# Shaping an antibody against a MarR family regulator

An arginine on a helix stands out in this site, a positive charge close to a run of glutamates. It belongs to the target, a MarR family DNA-binding transcriptional regulator from Actinomycetes. All structures and binding effects here come from computer prediction, not laboratory measurement.

Target sequence: MVSRSPEGIDQLAARLISQGSRFARTASRRAGTQRSLIALRALANLQQEGDLRVGELALREAITQPAMTAAVNRLEADGLVARGTDPADARAAVVSLTEAGAEELHRFRMRAAAKVRPALEGLGKDDLAVLTRAADLLQELADRLNQE

Starting antibody Fv: VH: QVQLQQSDAELVKPGASVKISCKASGYIDHYLSRHWVKQKPEQGLEWIGYIRLDVGKTKYNEKFKGKATLTADKSSSTAYMQLNSLTSEDSAVYFCKMGYFGYWGQGTTLTVSS VL: DIVMTQSQKFMSTSLGNRVSVTCKASQNINYGVAWFQQKPGQSPKTLIYSANSRDSGVPDRFTGSGSGTDFTLTINNVQSEDLAEYFCQQYRQGPLTFGGGTKLEIK

In silico complex, binder last:
């Protein structure tokens, strides 16, 4: 049971971040892929944030810009991203997600979900209902954080 | 996991219009467009175009501009294709699919006969 | 528009054999090709995307290869359920275009 004190709320937030991150990483590893996880996360950033410069992608993933440039070059060669110009600055290049890139990310997520399904099927109805509500709340909280 | 259900087969007269539906159920990725493909017996597949349900953005194969109109209802996850001024050349099976190489509907047979 | 050519319209084989279905693009599309299987009376099913990536649930006996303009779908150890038509599709550049198809018959 979570206290509504500042300390209780901080503890809940830390647990959600820690266990949510572990769950997502575990599911991703079990899904498997021939494409690097850096490349998949680049696709996810573009999907969630819109067009980004390579430097912004590198910063978000905490890797060097040359490493991200190599990942983006491979993605572009495969048709999963495209390069264009920033509408706010025609001299700046941005990377955008293509439909093929979105579909690659979707198929990866479906493979991850398939690996998680047996664990979910092992839960009772009440636990599944709790997780369903939690997923809805996490979406709402993430949307609010993006607006701030 | 994703399933696409298309409307039933249609038998129509030349000059008429028809509207084919394609409803998605299961996990729906809003970033994947709904595509339409024409297949005639003993002929290949032709891409008609797509619609992105979230914003209504469309793209058409030039061959089908004026013939096909793509619309969508985001709340029901349903895409529609209207075909106008029908002729016997429009008799075909029409598939919807989600994404470039993704999930396919069961197909809708259109027969244009006098 | 990018033209996708499947030069073999029909192929006939026996159970257990190896067959190769070819597809040629009119210009370089890197790896931007998918392969579909369509069994009689059914909708297409994705076999291969990105030239050589098997879709979920596709048997290992289906392999894709090639890049640039020349692509191959290879079926090893052909089974009776492989009676189908096989299409390539490019998605490197709009409009999306399909090969004319190759019908595989099993004797």
């Amino acid at each position: 049971m979570v206290s509504r004190s500042p300390e209780g709320i901080d503890q809940l937030a830390a647990r959600l971040i820690s266990q949510g991150s572990r769950f997502a990483r575990t599911a991703s590893r079990r899904a498997g892929t021939q494409r690097s996880l850096i490349a998949l996360r680049a696709l996810a950033n573009l999907q969630q944030e819109g067009d980004l410069r390579v430097g912004e992608l590198a910063l978000r993933e905490a890797i060097t810009q040359p490493a991200m440039t190599a990942a983006v070059n491979r993605l572009e060669a495969d048709g999963l991203v495209a390069r264009g110009t920033d509408p706010a600055d025609a001299r700046a290049a941005v990377v955008s997600l293509t439909e093929a890139g979105a579909e690659e990310l979707h198929r990866f997520r479906m493979r991850a979900a398939a690996k998680v399904r047996p664990a979910l099927e092992g839960l009772g109805k009440d636990d599944l209902a709790v997780l369903t509500r939690a997923a809805d709340l996490l979406q709402e909280l993430a949307d609010r954080l993006n607006q701030e | 996991q994703v399933q696409l259900q298309q409307s039933d087969a249609e038998l129509v007269k030349p000059g008429a219009s028809v509207k084919i539906s394609c409803k998605a159920s299961g996990y729906i990725d809003h970033y994947l467009s709904r595509h339409w493909v024409k297949q005639k017996p003993e002929q290949g597949l032709e891409w008609i175009g797509y619609i992105r349900l979230d914003v209504g953005k469309t793209k058409y194969n030039e061959k089908f501009k004026g013939k096909a109109t793509l619309t969508a209802d985001k709340s029901s996850s349903t895409a529609y294709m209207q075909l106008n001024s029908l002729t016997s050349e429009d008799s075909a099976v029409y598939f919807c699919k989600m994404g470039y190489f993704g999930y396919w509907g069961q197909g809708t047979t259109l027969t244009v006969s006098s | 528009d990018i033209v996708m050519t499947q030069s073999q319209k029909f192929m006939s084989t026996s159970l257990g054999n190896r067959v190769s279905v070819t597809c040629k693009a009119s210009q370089n599309i890197n790896y931007g090709v998918a392969w579909f299987q369509q069994k009689p009376g059914q909708s297409p099913k994705t076999l291969i995307y990105s030239a050589n990536s098997r879709d979920s649930g596709v048997p290992d006996r289906f392999t894709g290869s090639g890049s640039g303009t020349d692509f191959t779908l290879t079926i090893n150890n052909v089974q009776s359920e492989d009676l189908a038509e096989y299409f390539c599709q490019q998605y490197r550049q709009g409009p999306l275009t399909f090969g004319g198809g190759t019908k595989l018959e099993i004797k």

Binder residues are marked HC (heavy chain) or LC (light chain) and numbered sequentially along each chain; unmarked residues are the target's. Each variant is built on the template, the best design so far, and compared with it.

## HC CDR3 and its LC neighbours

Problem: Is predicted binding lower or higher after HC Y100A?

Solution: Higher, and this variant becomes the template. In CDR3, HC Tyr100 rests against Glu99 and Ala100. Alanine keeps the Glu99 contact and a backbone hydrogen bond to Glu103, while HC Tyr50 now reaches Glu99. Although HC Tyr31 loses a hydrogen bond to Gln47, less bulk may let the loop settle better.

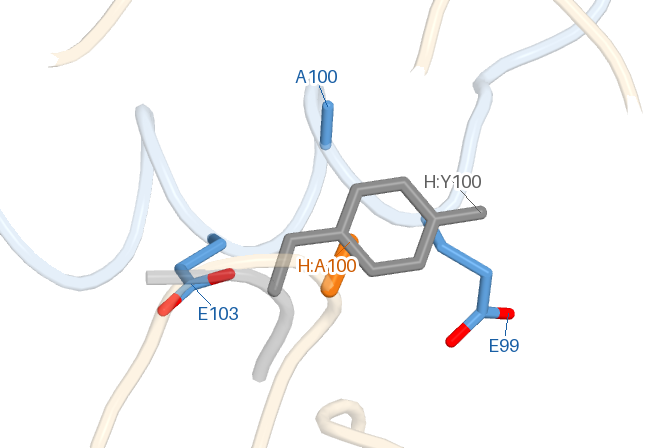
HC Y100A beside Glu99, Ala100 and Glu103, with the old side chain gray, the new one orange and target residues blue. The close-ups each come from a single predicted structure, whose polar contacts are dashed; the discussion ignores those that don't recur across predictions.

Problem: Does HC G99E/LC Y91F make a stronger, weaker or unchanged binder?

Solution: A much weaker one is predicted, with no reliable placement. HC Gly99 only grazes Glu103, and LC Tyr91 lies against Ala100, both from CDR3 loops. A new acid near Glu103 could be repelled, but the lost tyrosine hydroxyl may also matter.

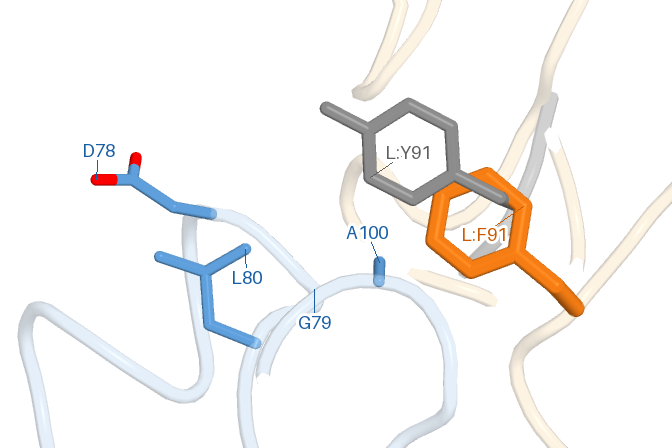
LC Y91F with Asp78, Gly79, Leu80 and Ala100.

Problem: How does binding shift, if at all, with HC F101E?

Solution: It shifts sharply downward in the prediction. HC Phe101 in CDR3 spreads across Ala100, Glu103 and Arg107, whereas the glutamate variant has no dependable pose. Losing the ring and adding charge near acidic residues probably both hurt.

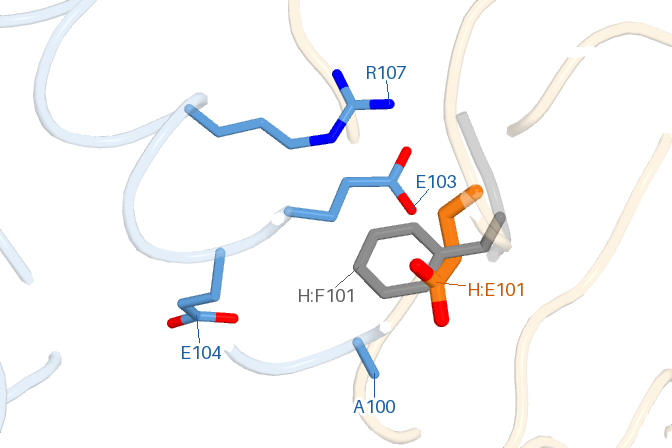
HC F101E, laid onto the earlier pose, with Ala100, Glu103, Glu104 and Arg107.

Problem: How does HC G102S/LC I29V compare with the template?

Solution: It matches it closely in predicted affinity and is not kept. Serine in HC CDR3 retains glycine's backbone bond to Glu103 and adds hydrogen bonds to Glu103 and Arg107. Valine in LC CDR1 gives up a faint touch on Ala77. The extra bonds bring no evident net gain.

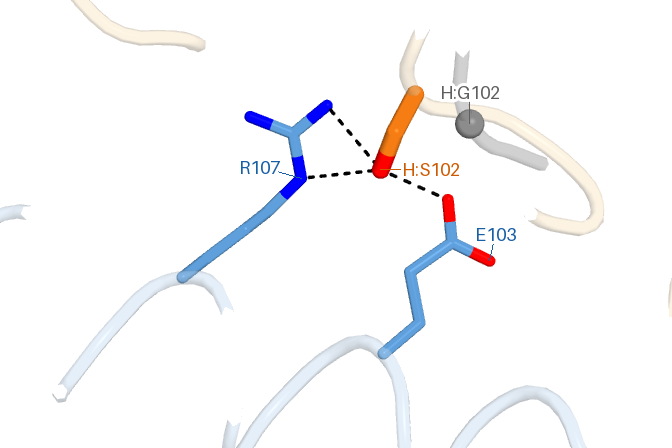
HC G102S with Glu103 and Arg107.

## The LC face and HC CDR1

Problem: Is HC Y31L/LC N30L/LC Y49Q positive, negative or null for affinity?

Solution: Strongly negative, the model suggests. In the template, the CDR1 residues HC Tyr31 and LC Asn30 meet Gln47 and Ala77 respectively, and framework LC Tyr49 leans on Arg107. The variant cannot be placed confidently, and no single swap can be blamed.

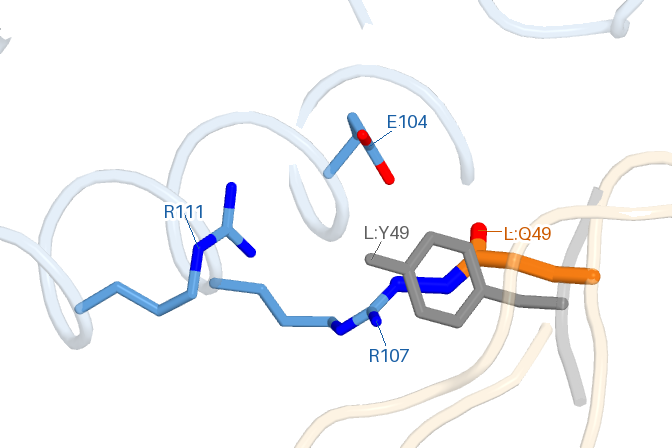
LC Y49Q with Glu104, Arg107 and Arg111.

Problem: Is binding lower or higher after LC Y91L?

Solution: Lower, as modelled. Leucine does not hold the contact that this CDR3 tyrosine makes with Ala100, and HC Leu32 and HC Phe101 lose contacts with Glu103, the latter with Arg107 too. The tyrosine seems to help seat the HC loops.

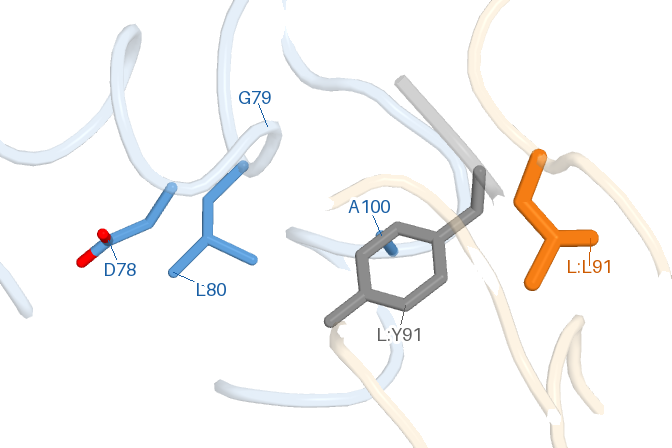
LC Y91L with Asp78, Gly79, Leu80 and Ala100.

Problem: Does LC S50D strengthen binding, weaken it or change nothing?

Solution: It is predicted to weaken it. LC Ser50 in CDR2 brushes Arg35 and Glu104, and aspartate puts a like charge beside that glutamate, a likely source of repulsion. HC Gly102 loses its backbone bond to Glu103, and a new salt bridge from HC Asp29 to Arg109 does not compensate.

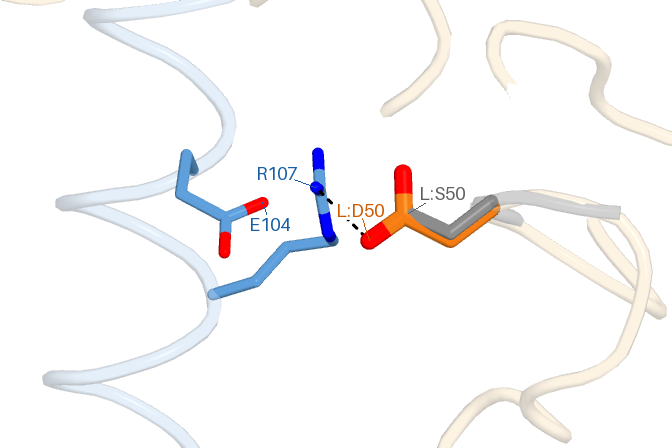
LC S50D with Glu104 and Arg107, the old binder laid onto the new pose.

Problem: Which way, if any, does LC D55Q move binding?

Solution: Steeply downward in the model, which finds no trustworthy pose. LC Asp55 in CDR2 forms a salt bridge with Arg107. Glutamine is polar but neutral, so the charge pairing looks important.

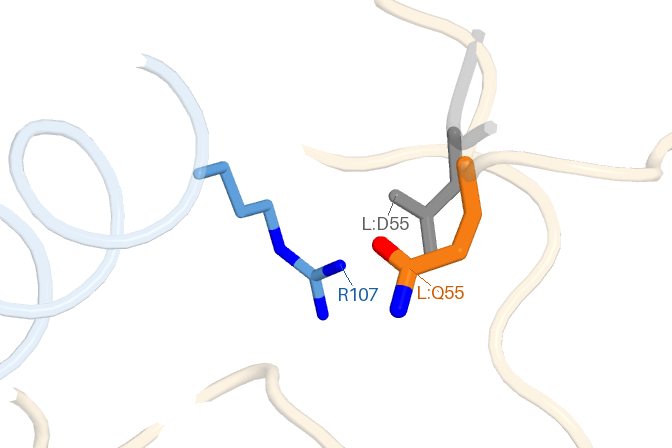
LC D55Q, laid onto the earlier pose, with Arg107.

Problem: How does HC Y31G measure up to the template?

Solution: Its expected affinity is about equal, and the template stays. The CDR1 tyrosine lies against Gln47, while glycine only skims Gln47 and Ala102. This ring apparently contributes little.

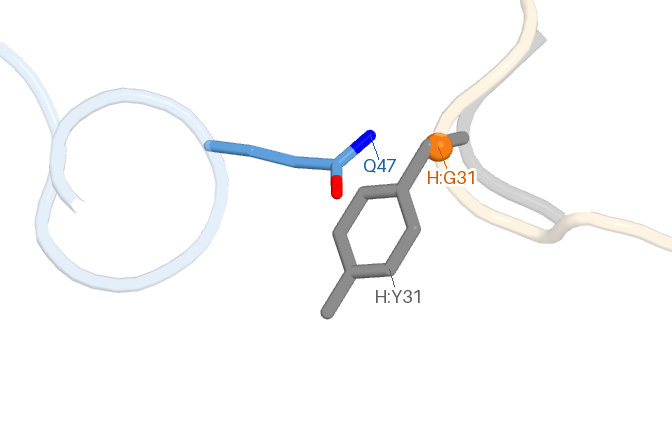
HC Y31G with Gln47.

Problem: How does HC D29S/LC Y49V rate for affinity?

Solution: Negative, by prediction, with an uncertain pose. HC Asp29 in CDR1 hydrogen-bonds to His106, and LC Tyr49 covers Arg107. Both replacements are shorter and may not reach these partners, but their effects cannot be separated.

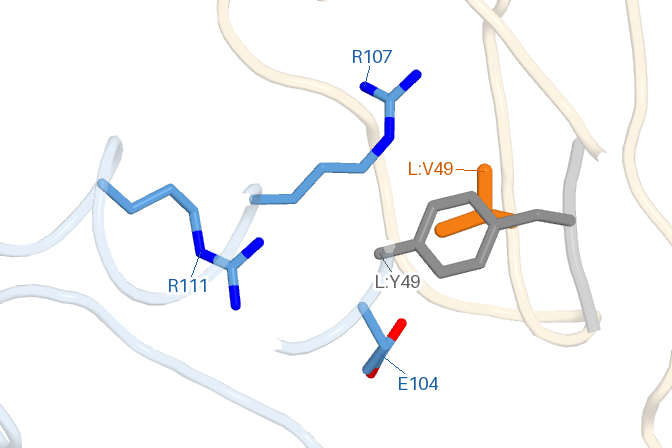
LC Y49V with Glu104, Arg107 and Arg111.

## Around the CDR1 loops

Problem: Does binding fall or rise after HC S33G/LC Y31R?

Solution: It is predicted to rise, and both CDR1 swaps enter the template. HC Ser33 hydrogen-bonds to Glu99, and glycine does so through its backbone. LC Arg31 lies against Asp78 as the tyrosine did, and its positive charge plausibly suits that acid. HC Asp29 also moves its hydrogen bond from His106 to Gln47, and HC Tyr31 gains contact with Leu97 and Ala102. Either swap could be responsible.

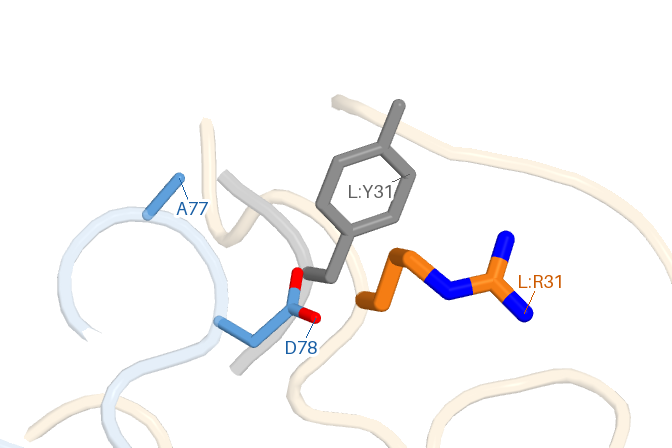
LC Y31R with Ala77 and Asp78.

Problem: Is HC Y27W/HC G99D/LC R31Y a stronger, weaker or unchanged binder?

Solution: Far weaker in the prediction, without a credible pose. It enlarges the HC CDR1 ring lying on His106 and Met110, puts an acid near Glu99 and Glu103, and removes the arginine beside Asp78. Both acids tried at HC position 99 accompany large losses, which suggests repulsion, though neither is tested alone.

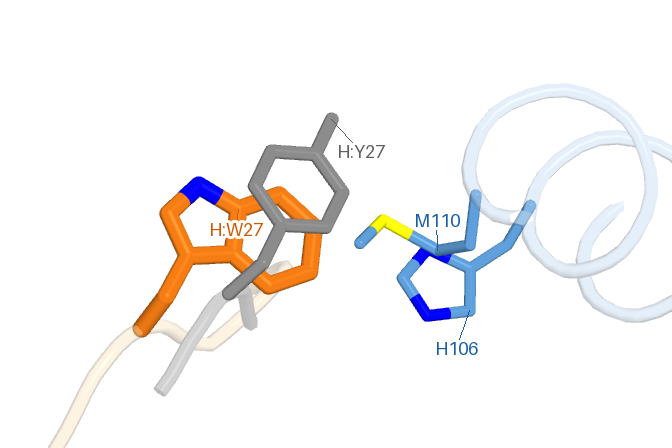
HC Y27W with His106 and Met110.

Problem: Does LC G32T shift binding?

Solution: Computed binding hardly shifts, so the swap is left out. Threonine turns this CDR1 glycine's slight touch on Asp78 into firmer packing. There seems to be room for a small side chain, but little reward.

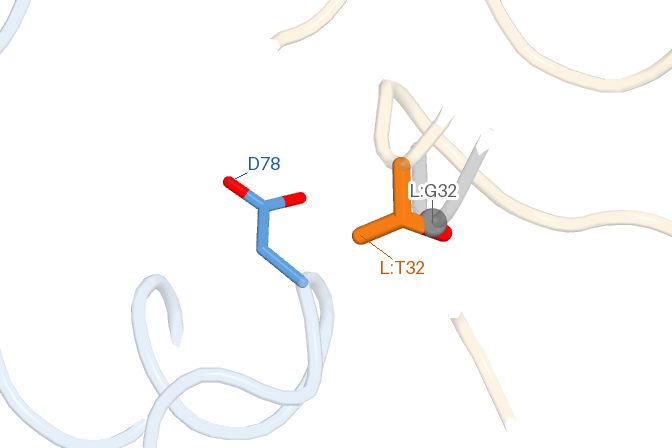
LC G32T with Asp78.

## The CDR2 loops and the interface rim

Problem: How does HC R52K/LC S53T/LC G94L compare with the template?

Solution: It outperforms it in predicted affinity, and all three swaps are kept. In HC CDR2, lysine forms a salt bridge with Glu99 where arginine has no stable contact. In LC CDR2, threonine loses serine's hydrogen bond to Gln34, while LC position 94 in CDR3 has no lasting contact either way. HC Ala100 gains packing on Glu99 and Ala100, and HC Asp29 returns to His106. The salt bridge is a plausible cause, but it is not isolated.

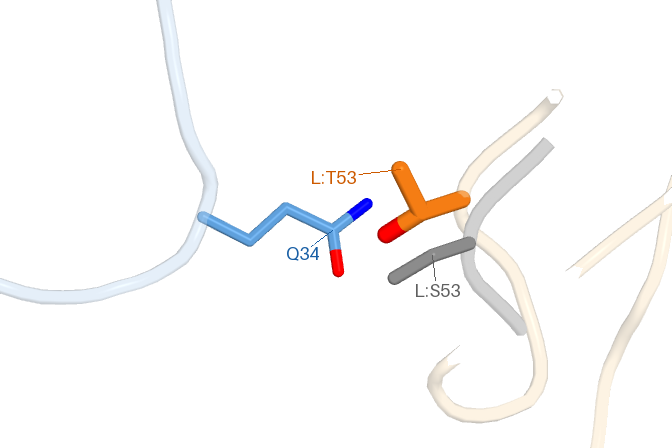
LC S53T with Gln34.

Problem: Is LC Y49L positive, negative or null for affinity?

Solution: Negative, as computed. The framework tyrosine spans Glu104 and Arg107, but leucine reaches only Arg107. HC Gly102 and HC Tyr103 also lose their hold on that arginine. The broad ring may position it for HC CDR3, which fits the losses in the glutamine and valine variants.

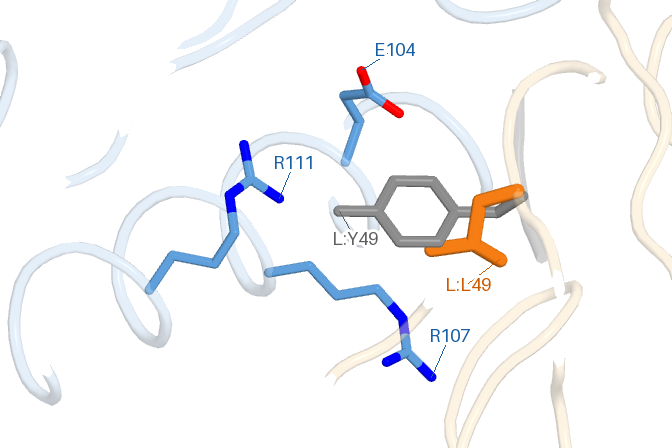
LC Y49L with Glu104, Arg107 and Arg111.

Problem: Is binding lower or higher after LC N30Q?

Solution: Lower in the model. The longer amide in CDR1 still touches Ala77 but drops asparagine's hydrogen bond to Asp78. LC Ser50 gains one to Glu104, yet the shorter reach appears to fit better.

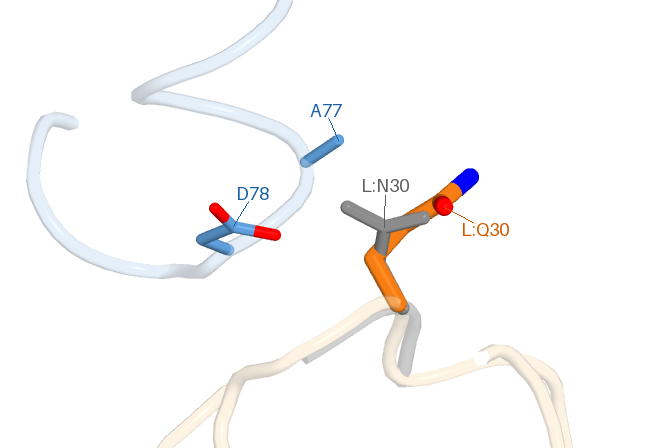
LC N30Q with Ala77 and Asp78.

Problem: Does HC Y103W/LC G32Y/LC S50H give stronger, weaker or unchanged binding?

Solution: Much weaker binding is predicted. Tryptophan in HC CDR3 reaches Met110 but loses tyrosine's hydrogen bond to His106. LC Tyr32 adds bonds to the backbone of Glu76 and Gly79, while LC His50 forfeits serine's bond to Arg35. HC Tyr50, HC Lys52 and HC Ala100 all lose contact with Glu99, so the combined bulk may tilt the antibody away.

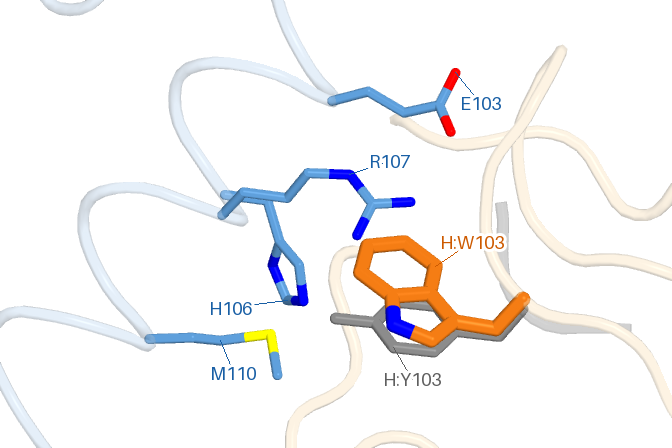
HC Y103W with Glu103, His106, Arg107 and Met110.

## The interface as a whole

The best design carries HC S33G/R52K/Y100A and LC Y31R/S53T/G94L. It is predicted to bind far better than the start, with moderate confidence in its interface.

Final sequences: VH: QVQLQQSDAELVKPGASVKISCKASGYIDHYLGRHWVKQKPEQGLEWIGYIKLDVGKTKYNEKFKGKATLTADKSSSTAYMQLNSLTSEDSAVYFCKMGAFGYWGQGTTLTVSS VL: DIVMTQSQKFMSTSLGNRVSVTCKASQNINRGVAWFQQKPGQSPKTLIYSANTRDSGVPDRFTGSGSGTDFTLTINNVQSEDLAEYFCQQYRQLPLTFGGGTKLEIK

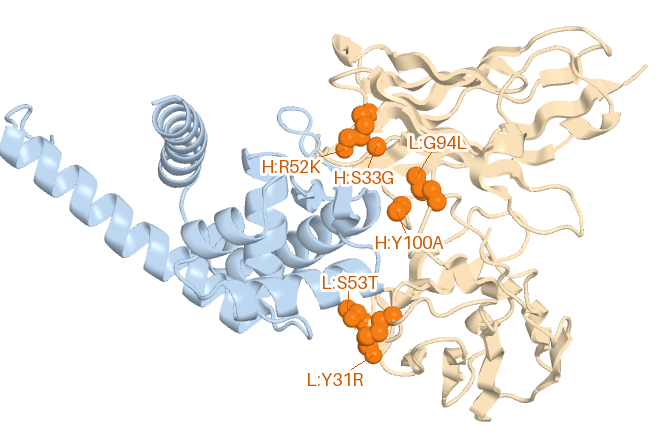
The final complex, with the target pale blue, the binder pale orange and side chains that differ from the start as orange spheres.

The predictions favor a binder that grips the helix running from Glu99 to Met110. Arg107 wants an acid at LC position 55 and aromatic rings at LC 49 and HC 101. Glu103 takes backbone hydrogen bonds from HC CDR3, where alanine at position 100 does better than tyrosine. Glu99 is met by HC Gly33, His35, Tyr50 and Lys52, and His106 by HC Tyr27, Asp29 and Tyr103.

Beside that helix, the predictions favor tyrosine at LC 91 against Ala100, and a short amide at LC 30, perhaps helped by arginine at LC 31, against Asp78. They disfavor new acids near Glu103 and Glu104, aliphatic replacements for LC Tyr49 or Tyr91, and several bulky additions at once. Extra contacts alone do not ensure better predicted binding.